The starting design is a 65-residue minibinder that lays two helices against a two-component response regulator from Fischerella, or possibly one domain of it. All structures and binding outcomes here are computed predictions, not assay measurements.

Starting design: SEAQDAGLPPEERARRRRAREKLGDKYEKRLYKKIKALEAAGSTPDQVLAMITAEVRKHQAELAQ

Target: MFMHGKPLILVVEPNLHELEILNSYLKKLQFSCMCAKQGVRALIMAQTHKPDLIFLDMVLPDLSSIQVIYYLKRNPETNQIPIIGLTSGSSAEDFNPVLQTGAVDCIAKPFNFHQIQFCLRRHLSLLHSFN

Predicted structure:
């Protein structure tokens, strides 16, 4: 369920330092954040809490990220949630496989606040409701 | 859930949160093992997904009690 007045973002990032950076950016933007370090946890949290957007590291310790995106996009309870891939590089060879899996966008590491903010503005349905 | 705890004293909210986290960790490990068992048995990705969806719904119902 959407938290009252705040978008809920799920961050799936095994690296603690990068997870803390993303969490700090999301707090500055007044978003609620849930965090996972494994793919199975991400699947449970997405179905249970129905976040408004998911940042997903393309390298996970337990499941392939391709597998995770497949499950999320074929599950009717979660298939509407936009997924942003976090990649190790910014080349077409890094981005294209992510987009072909059903992610709506990707951001290369290292990332900064403005990249995260821009991506959220593009893909959160709440910004659409400013009509 | 944390929303169900909203009227409780801080210590009780913390205790309930820790209990839910411990249960969630245990559940996550069981689900991972089930995923791997179905994969080893030759289940299709859609069969694995159906099991995941059902198990998460079951866990949600258990937590709501």

On the binder's first helix, Tyr27, Glu28, Leu31 and Tyr32 cover a patch formed by the target's Val40, Arg41, Ile44, Asp62 and Leu63. The second helix runs from the target's Tyr70, Tyr71 and Arg74 across to its Gln47 and Thr48. Each step makes substitutions in the best design so far, initially this one.

Step 1. Binder Glu28 forms a salt bridge with target Arg41 and touches Val40 and Ile44, while binder Val48 rests on target Tyr71. Is predicted binding up, down or flat with E28Q + V48I?

Result: Flat. Gln28 loses the salt bridge and the Ile44 contact but hydrogen-bonds to target Gln38, perhaps an even trade. Ile48 stays on Tyr71.

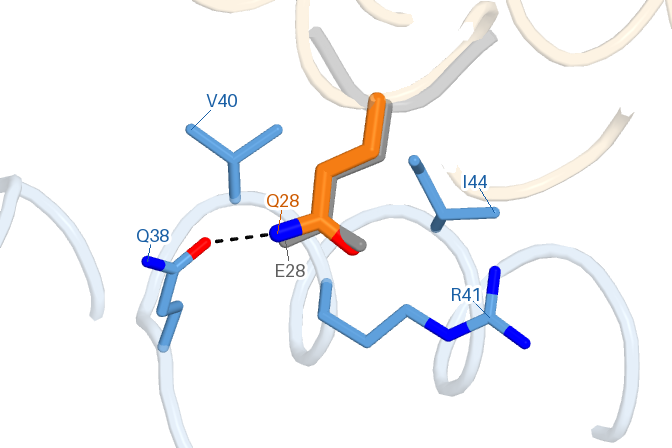
E28Q near target Gln38, Val40, Arg41 and Ile44, with the old side chain gray, the new one orange and target residues blue. Dashes in these pictures mark polar contacts in a single prediction; only those that persist from model to model count as bonds in the text.

Step 2. Binder Lys36 grazes target Asp62 and Leu63, and binder Pro45 sits against target Tyr70. What does K36Y + P45F do to binding?

Result: It greatly impairs predicted binding. The variant cannot be placed reliably on the target, so no contacts explain the loss or single out either substitution.

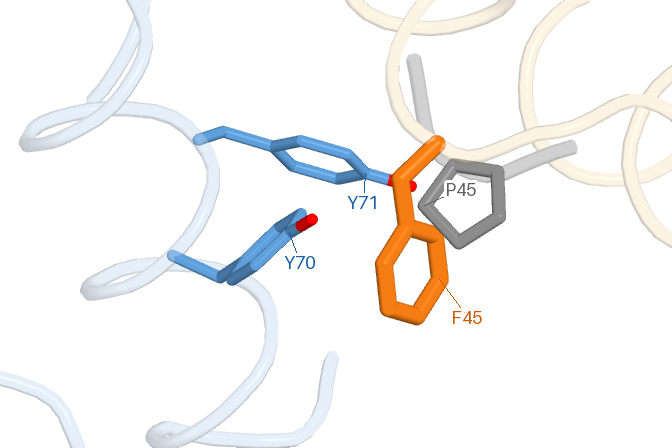
P45F with target Tyr70 and Tyr71.

Step 3. E28D + Q60M shortens the acid paired with target Arg41 and replaces the glutamine lying on target Thr48. Does it outperform the best design so far?

Result: No, they are predicted to perform alike. Asp28 keeps the salt bridge and Met60 still meets Thr48. Position 28 lets go of target Ile44, perhaps offset by new contacts from binder Gly24 and Ile35 to target Arg41 and Leu63, respectively.

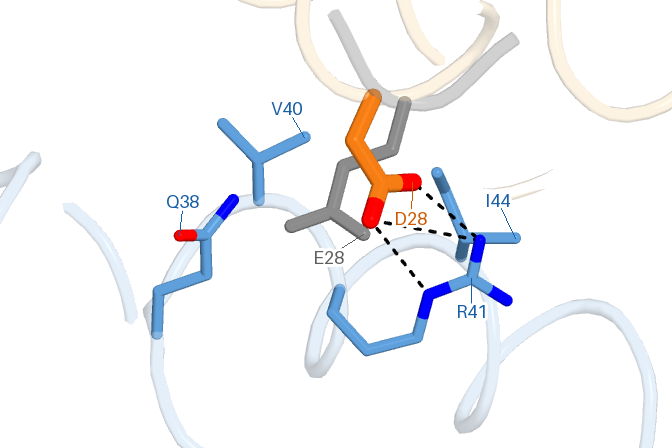
E28D with target Gln38, Val40, Arg41 and Ile44.

Step 4. Binder Pro45 touches target Tyr70, while binder Asp46 hydrogen-bonds to that tyrosine and pairs with target Arg74. Which direction does binding move with P45L + D46M?

Result: Sharply downward, in the prediction. Leu45 reaches target Tyr70 and Tyr71, and binder Asp25 gains a salt bridge to target Arg41, but Met46 finds no lasting partner. Losing the aspartate's polar bonds may be the cost, though neither substitution is tested alone.

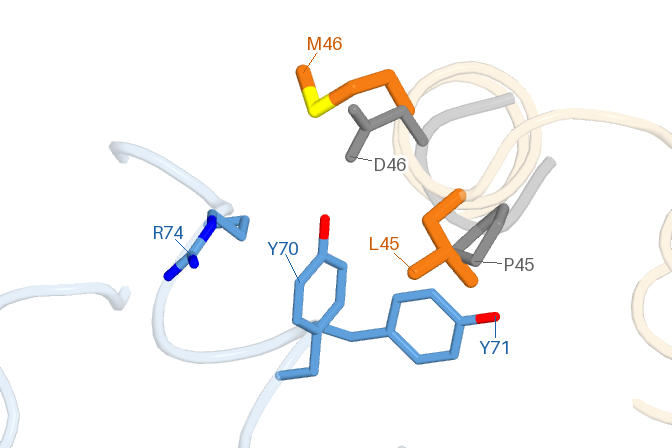
P45L + D46M with target Tyr70, Tyr71 and Arg74.

Step 5. Suppose E28D + P45M replaces the glutamate paired with target Arg41 and the proline on target Tyr70. What happens to binding?

Result: Little change is predicted. Asp28 holds the salt bridge but leaves target Val40 and Ile44, and the backbone of binder Gly24 bonds to Arg41. Met45 spreads over target Gln67, Tyr70 and Tyr71, suggesting that the proline is dispensable.

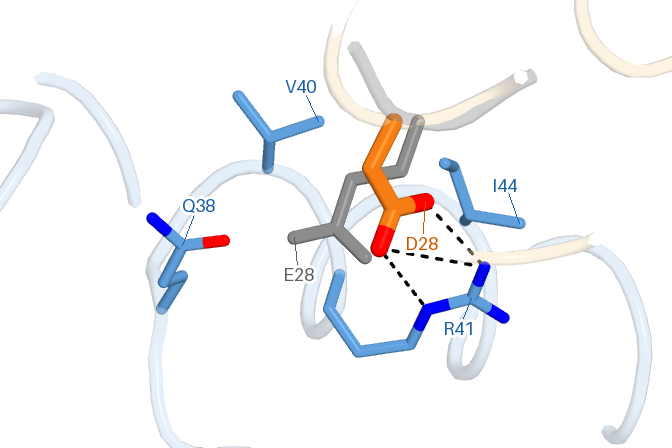
E28D beside target Val40, Arg41 and Ile44.

Step 6. Binder Glu28 pairs with target Arg41, whereas its neighbour Lys29 has no stable contact. Is E28Q + K29V likely to improve, impair or maintain binding?

Result: It is expected to maintain it, so the starting design stays. Gln28 again exchanges the salt bridge for a hydrogen bond to target Gln38. Val29 remains off the interface, where it probably matters little.

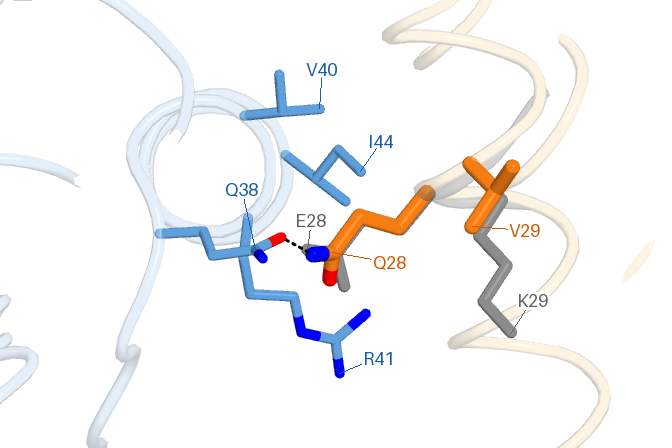
E28Q + K29V with target Gln38, Val40, Arg41 and Ile44.

Step 7. Binder Gly24 only brushes target Arg41, the salt-bridge partner of binder Glu28. Up, down or flat: how does G24L + E28Q affect predicted binding?

Result: Up, and both substitutions are carried forward. Leu24 lies against target Arg41 and Ile44, and Gln28 hydrogen-bonds to target Gln38 and Arg41. The binder's own Leu63 now meets target Ile44, while its Tyr27 and Gln60 lose their contacts. Plausibly the pair works by supporting the arginine's long side chain, as glycine cannot, while still giving it a polar partner.

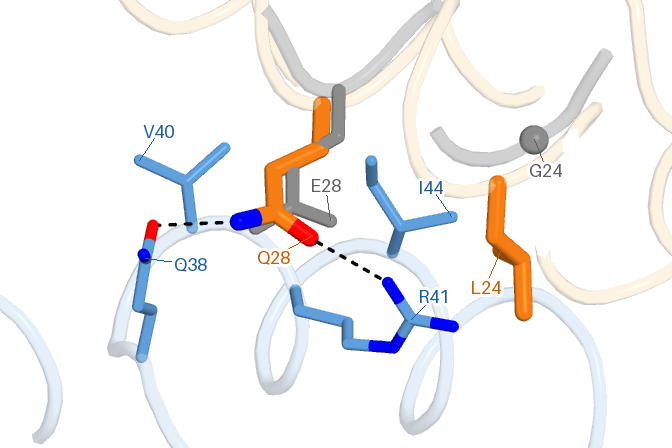
G24L + E28Q with target Gln38, Val40, Arg41 and Ile44.

Step 8. Binder Val48 touches target Tyr71, and binder Thr53 hydrogen-bonds through its backbone to target Gln47. What does V48I + T53M do to binding?

Result: It leaves predicted binding essentially unchanged. Both contacts survive, Met53 adds target Asn75 and Pro76, and binder Leu24 reaches target Met45. A backbone bond needs no particular side chain, which may explain the tolerance.

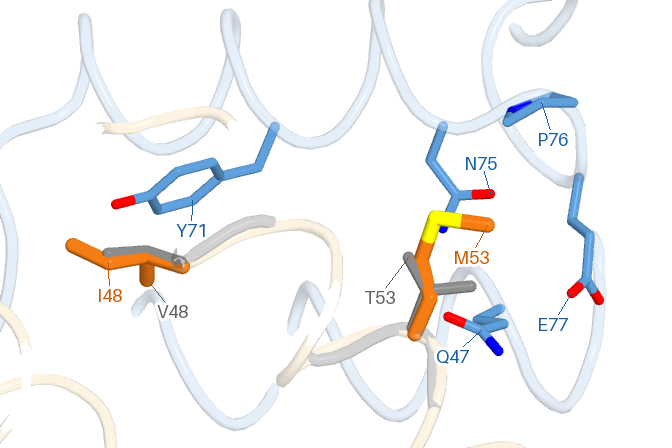
V48I + T53M with target Gln47, Tyr71, Asn75 and Pro76.

Step 9. Binder Leu24 covers target Arg41 and Ile44, and binder Tyr32 covers target Val40, Asp62 and Leu63. Does L24R + Y32L outperform the best design so far?

Result: No, their computed binding is alike. Leu32 keeps the same partners, and Arg24 still leans on Arg41 despite the like charge. Elsewhere, gains and losses may cancel: binder Lys36 bonds to the backbone of target Asp62, for example, while hydrogen bonds to target Arg41 and Gln67 disappear.

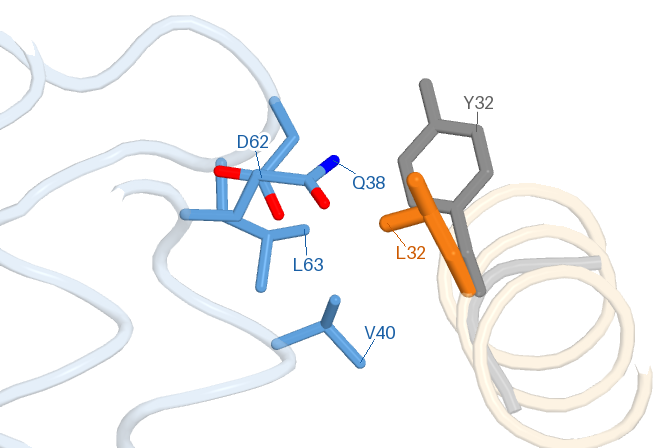
Y32L with target Val40, Asp62 and Leu63.

Step 10. Binder Arg17 has no regular partner on the target, and binder Val48 meets target Tyr71. Which way does binding move with R17K + V48T?

Result: Nowhere; the prediction stays flat. Lys17 is also out of contact, and binder Gln60 gains a bond to the backbone of target Gln47. Thr48 stays on Tyr71, probably because threonine is shaped much like valine.

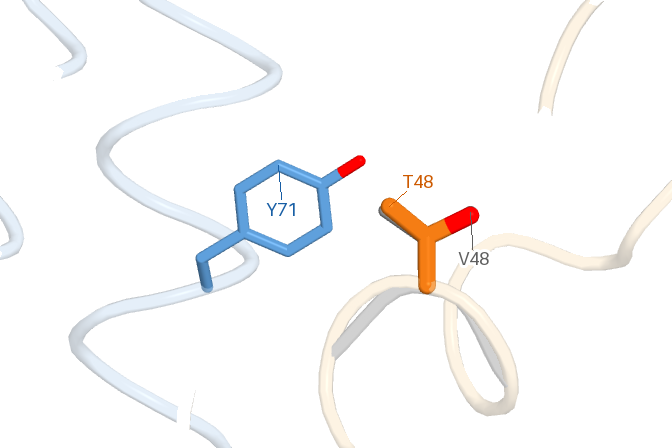
V48T with target Tyr71.

Step 11. Binder Ala14 lies off the interface, and the backbone of binder Thr53 bonds to target Gln47. If A14E + T53I is introduced, what happens to binding?

Result: Little change is expected. Glu14 finds no partner, while Ile53 keeps the backbone bond and touches target Asn75. That contact, and one from binder Leu24 to target Met45, apparently add little.

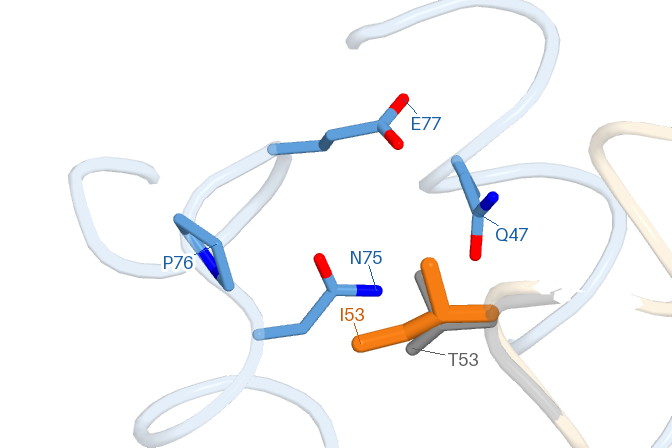
T53I with target Gln47, Asn75, Pro76 and Glu77.

Step 12. Neither Ala19 nor His59 of the binder touches the target consistently. Is A19E + H59Y likely to improve, impair or maintain binding?

Result: It is predicted to improve it, and both substitutions are kept. Tyr59 settles on target Ile44 and Thr48, while Glu19 stays out of contact. Binder Gln60 returns to Thr48 with a hydrogen bond and binder Ile35 meets target Leu63, though the binder's Leu63 leaves Ile44. The larger ring plausibly buries more nonpolar surface, but a contribution from Glu19 cannot be excluded.

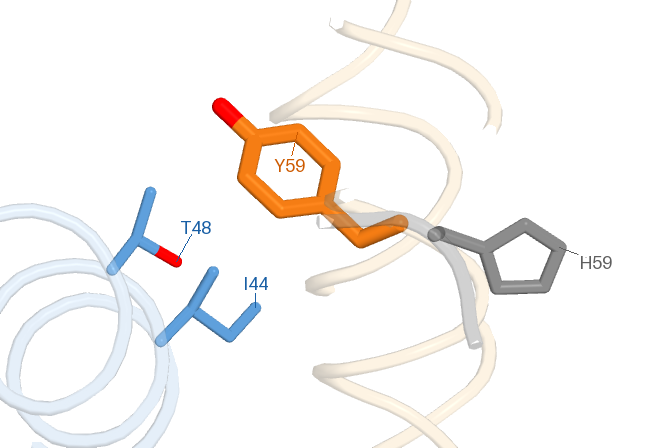
H59Y with target Ile44 and Thr48.

Step 13. V48T + T53I changes the valine on target Tyr71 and the threonine whose backbone bonds to target Gln47. Is predicted binding up, down or flat?

Result: Flat. Both contacts persist, and Ile53 adds target Asn75. Old and new side chains all branch close to the backbone, so the fit probably changes little.

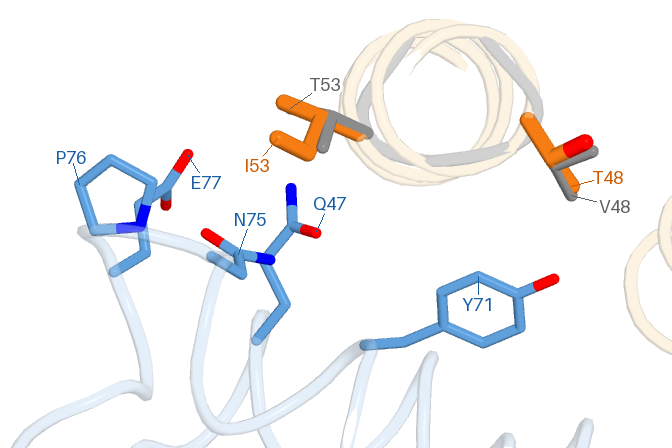
V48T + T53I with target Gln47, Tyr71 and Asn75.

Step 14. Binder Ile35 rests on target Leu63, and binder Asp46 hydrogen-bonds to target Tyr70. What does I35R + D46Y do to binding?

Result: It severely impairs modelled binding. Arg35 keeps the Leu63 contact and bonds to the backbone of target Asp62, but Tyr46 hardly reaches Tyr70. As in step 4, a large drop accompanies the loss of Asp46, suggesting that its hydrogen bond matters. A charge beside the target's leucine could also hurt.

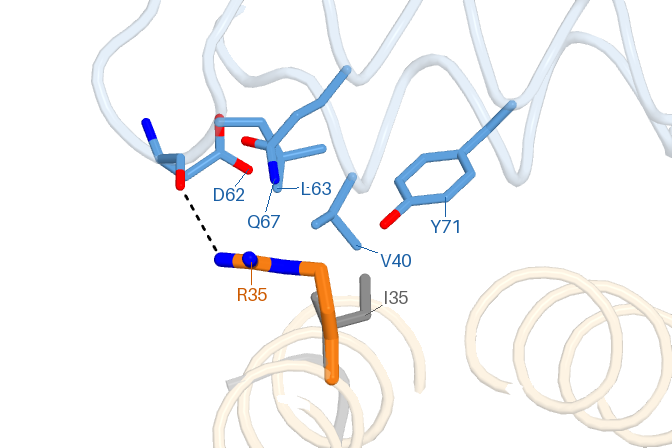
I35R with target Val40, Asp62, Leu63, Gln67 and Tyr71.

Step 15. Binder Tyr32 lies on target Val40 and Asp62, and binder Val56 on target Ile44 and Gln47. Does Y32F + V56T outperform the best design so far?

Result: No, they are expected to bind alike. Phe32 and Thr56 retain those partners, and binder Ile52 picks up target Leu43. Shape seems to count for more than a hydroxyl at these positions.

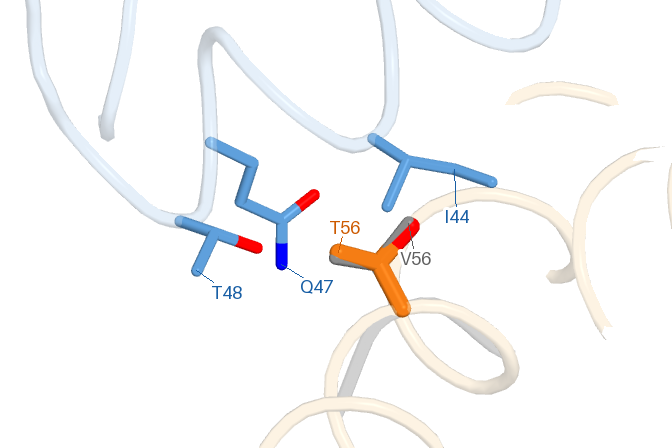
V56T with target Ile44, Gln47 and Thr48.

Step 16. V48I + T53I enlarges the valine against target Tyr71 and the threonine bonded to target Gln47. Which direction does binding move?

Result: Predicted binding stays level. Ile48 remains on Tyr71, and Ile53 keeps the backbone bond while touching target Asn75. Both sites appear to have room for extra carbon without rewarding it.

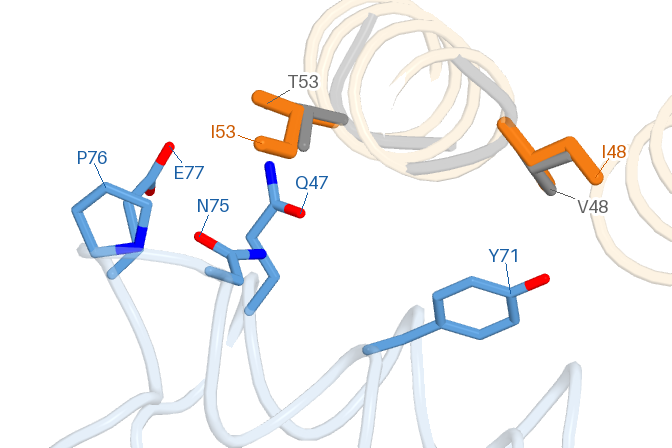
V48I + T53I with target Gln47, Tyr71 and Asn75.

Step 17. Binder Ala6 sits in a loop with no lasting target contact, and binder Pro45 meets target Tyr70. Suppose A6M + P45Y is introduced: what happens to binding?

Result: Hardly any change is predicted. Met6 stays off the interface, and Tyr45 covers target Gln67, Tyr70 and Tyr71. Since both tyrosine and methionine fit here, bulk at position 45 is unlikely by itself to explain steps 2 and 4.

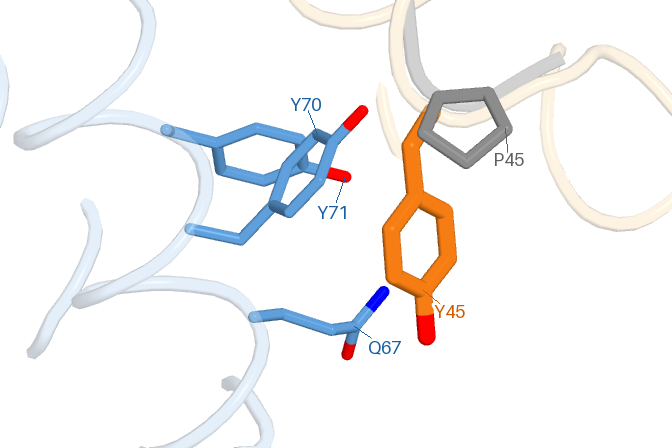
P45Y with target Gln67, Tyr70 and Tyr71.

Step 18. Binder Leu49 nestles among target Tyr71, Arg74 and Asn75, and binder Gln60 hydrogen-bonds to target Thr48. Is L49Y + Q60Y likely to improve, impair or maintain binding?

Result: It is predicted to impair it. Tyr49 bonds to the backbone of Arg74 and still touches Asn75, but leaves Tyr71. Tyr60 rests on Thr48 without the hydrogen bond. Either loss could account for the decline.

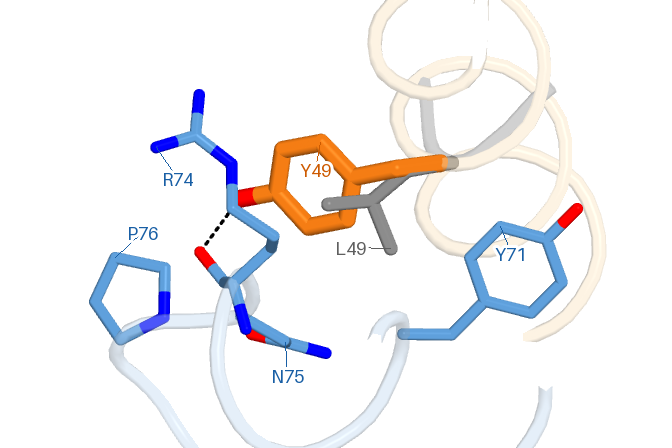
L49Y with target Tyr71, Arg74, Asn75 and Pro76.

Step 19. Binder Tyr32 touches target Val40 and Asp62, and binder Tyr59 covers target Ile44 and Thr48. Up, down or flat: how does Y32I + Y59R affect predicted binding?

Result: Far down. Arg59 holds no stable contact, Ile32 keeps only Val40, and binder Ile35 slips off target Leu63. Thinner packing on both helices is the likely cause, with each substitution's share unknown.

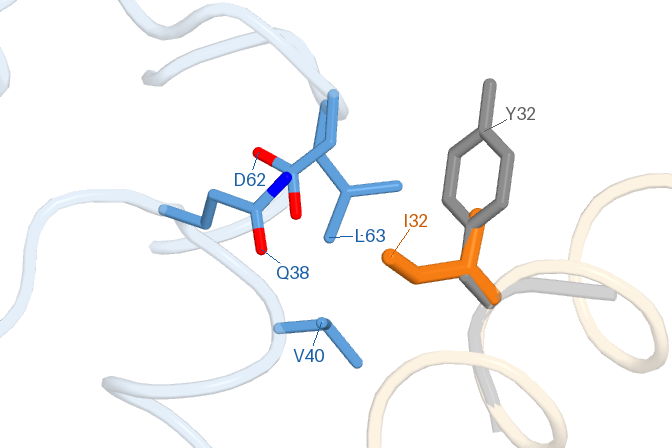
Y32I with target Val40, Asp62 and Leu63.

The best design overall comes from step 12 and carries A19E + G24L + E28Q + H59Y. It is predicted to bind far better than the starting design, with a confidently modelled interface.

Final design: SEAQDAGLPPEERARRRREREKLLDKYQKRLYKKIKALEAAGSTPDQVLAMITAEVRKYQAELAQ

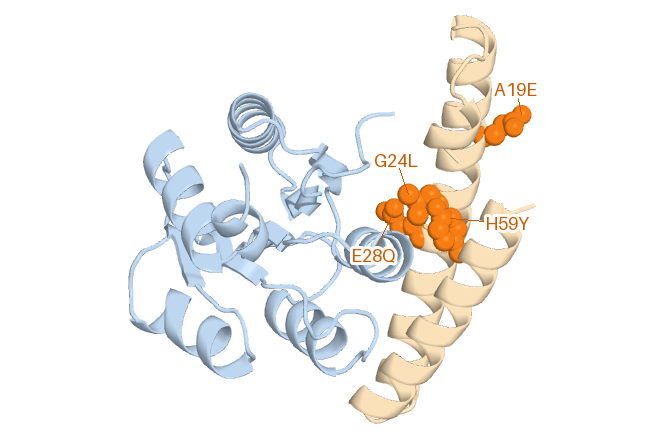
The whole final complex, with the target pale blue, the binder pale orange and side chains that differ from the start as orange spheres.

The predictions favor a binder that covers the target's Val40, Arg41, Ile44 and Thr48. Binder Leu24, Leu31, Val56 and Tyr59 supply the packing, and both improvements include a larger side chain reaching target Ile44. Polar groups complete the patch: binder Gln28 bonds to target Gln38 and Arg41, binder Glu21 and Asp25 pair with that arginine, and binder Gln60 bonds to target Thr48. Alongside, binder Ile35 covers target Leu63, and binder position 32 accepts tyrosine, phenylalanine or leucine.

Around target Tyr70 and Tyr71, the predictions favor a hydrogen-bonding aspartate at binder position 46 and aliphatic side chains at 49 and 52. Binder Glu39 and Arg57 add polar links to target Gln67 and Glu77. Binder positions 45, 48 and 53 tolerate several side chains without a predicted gain.

The changes to avoid are those that strip away the Asp46 hydrogen bond, pull Leu49 and Gln60 from their interactions, or thin the packing at binder positions 32 and 59, along with K36Y + P45F. Each of these predicted losses comes from a pair of substitutions, so the warning is firmer for the pair than for either member.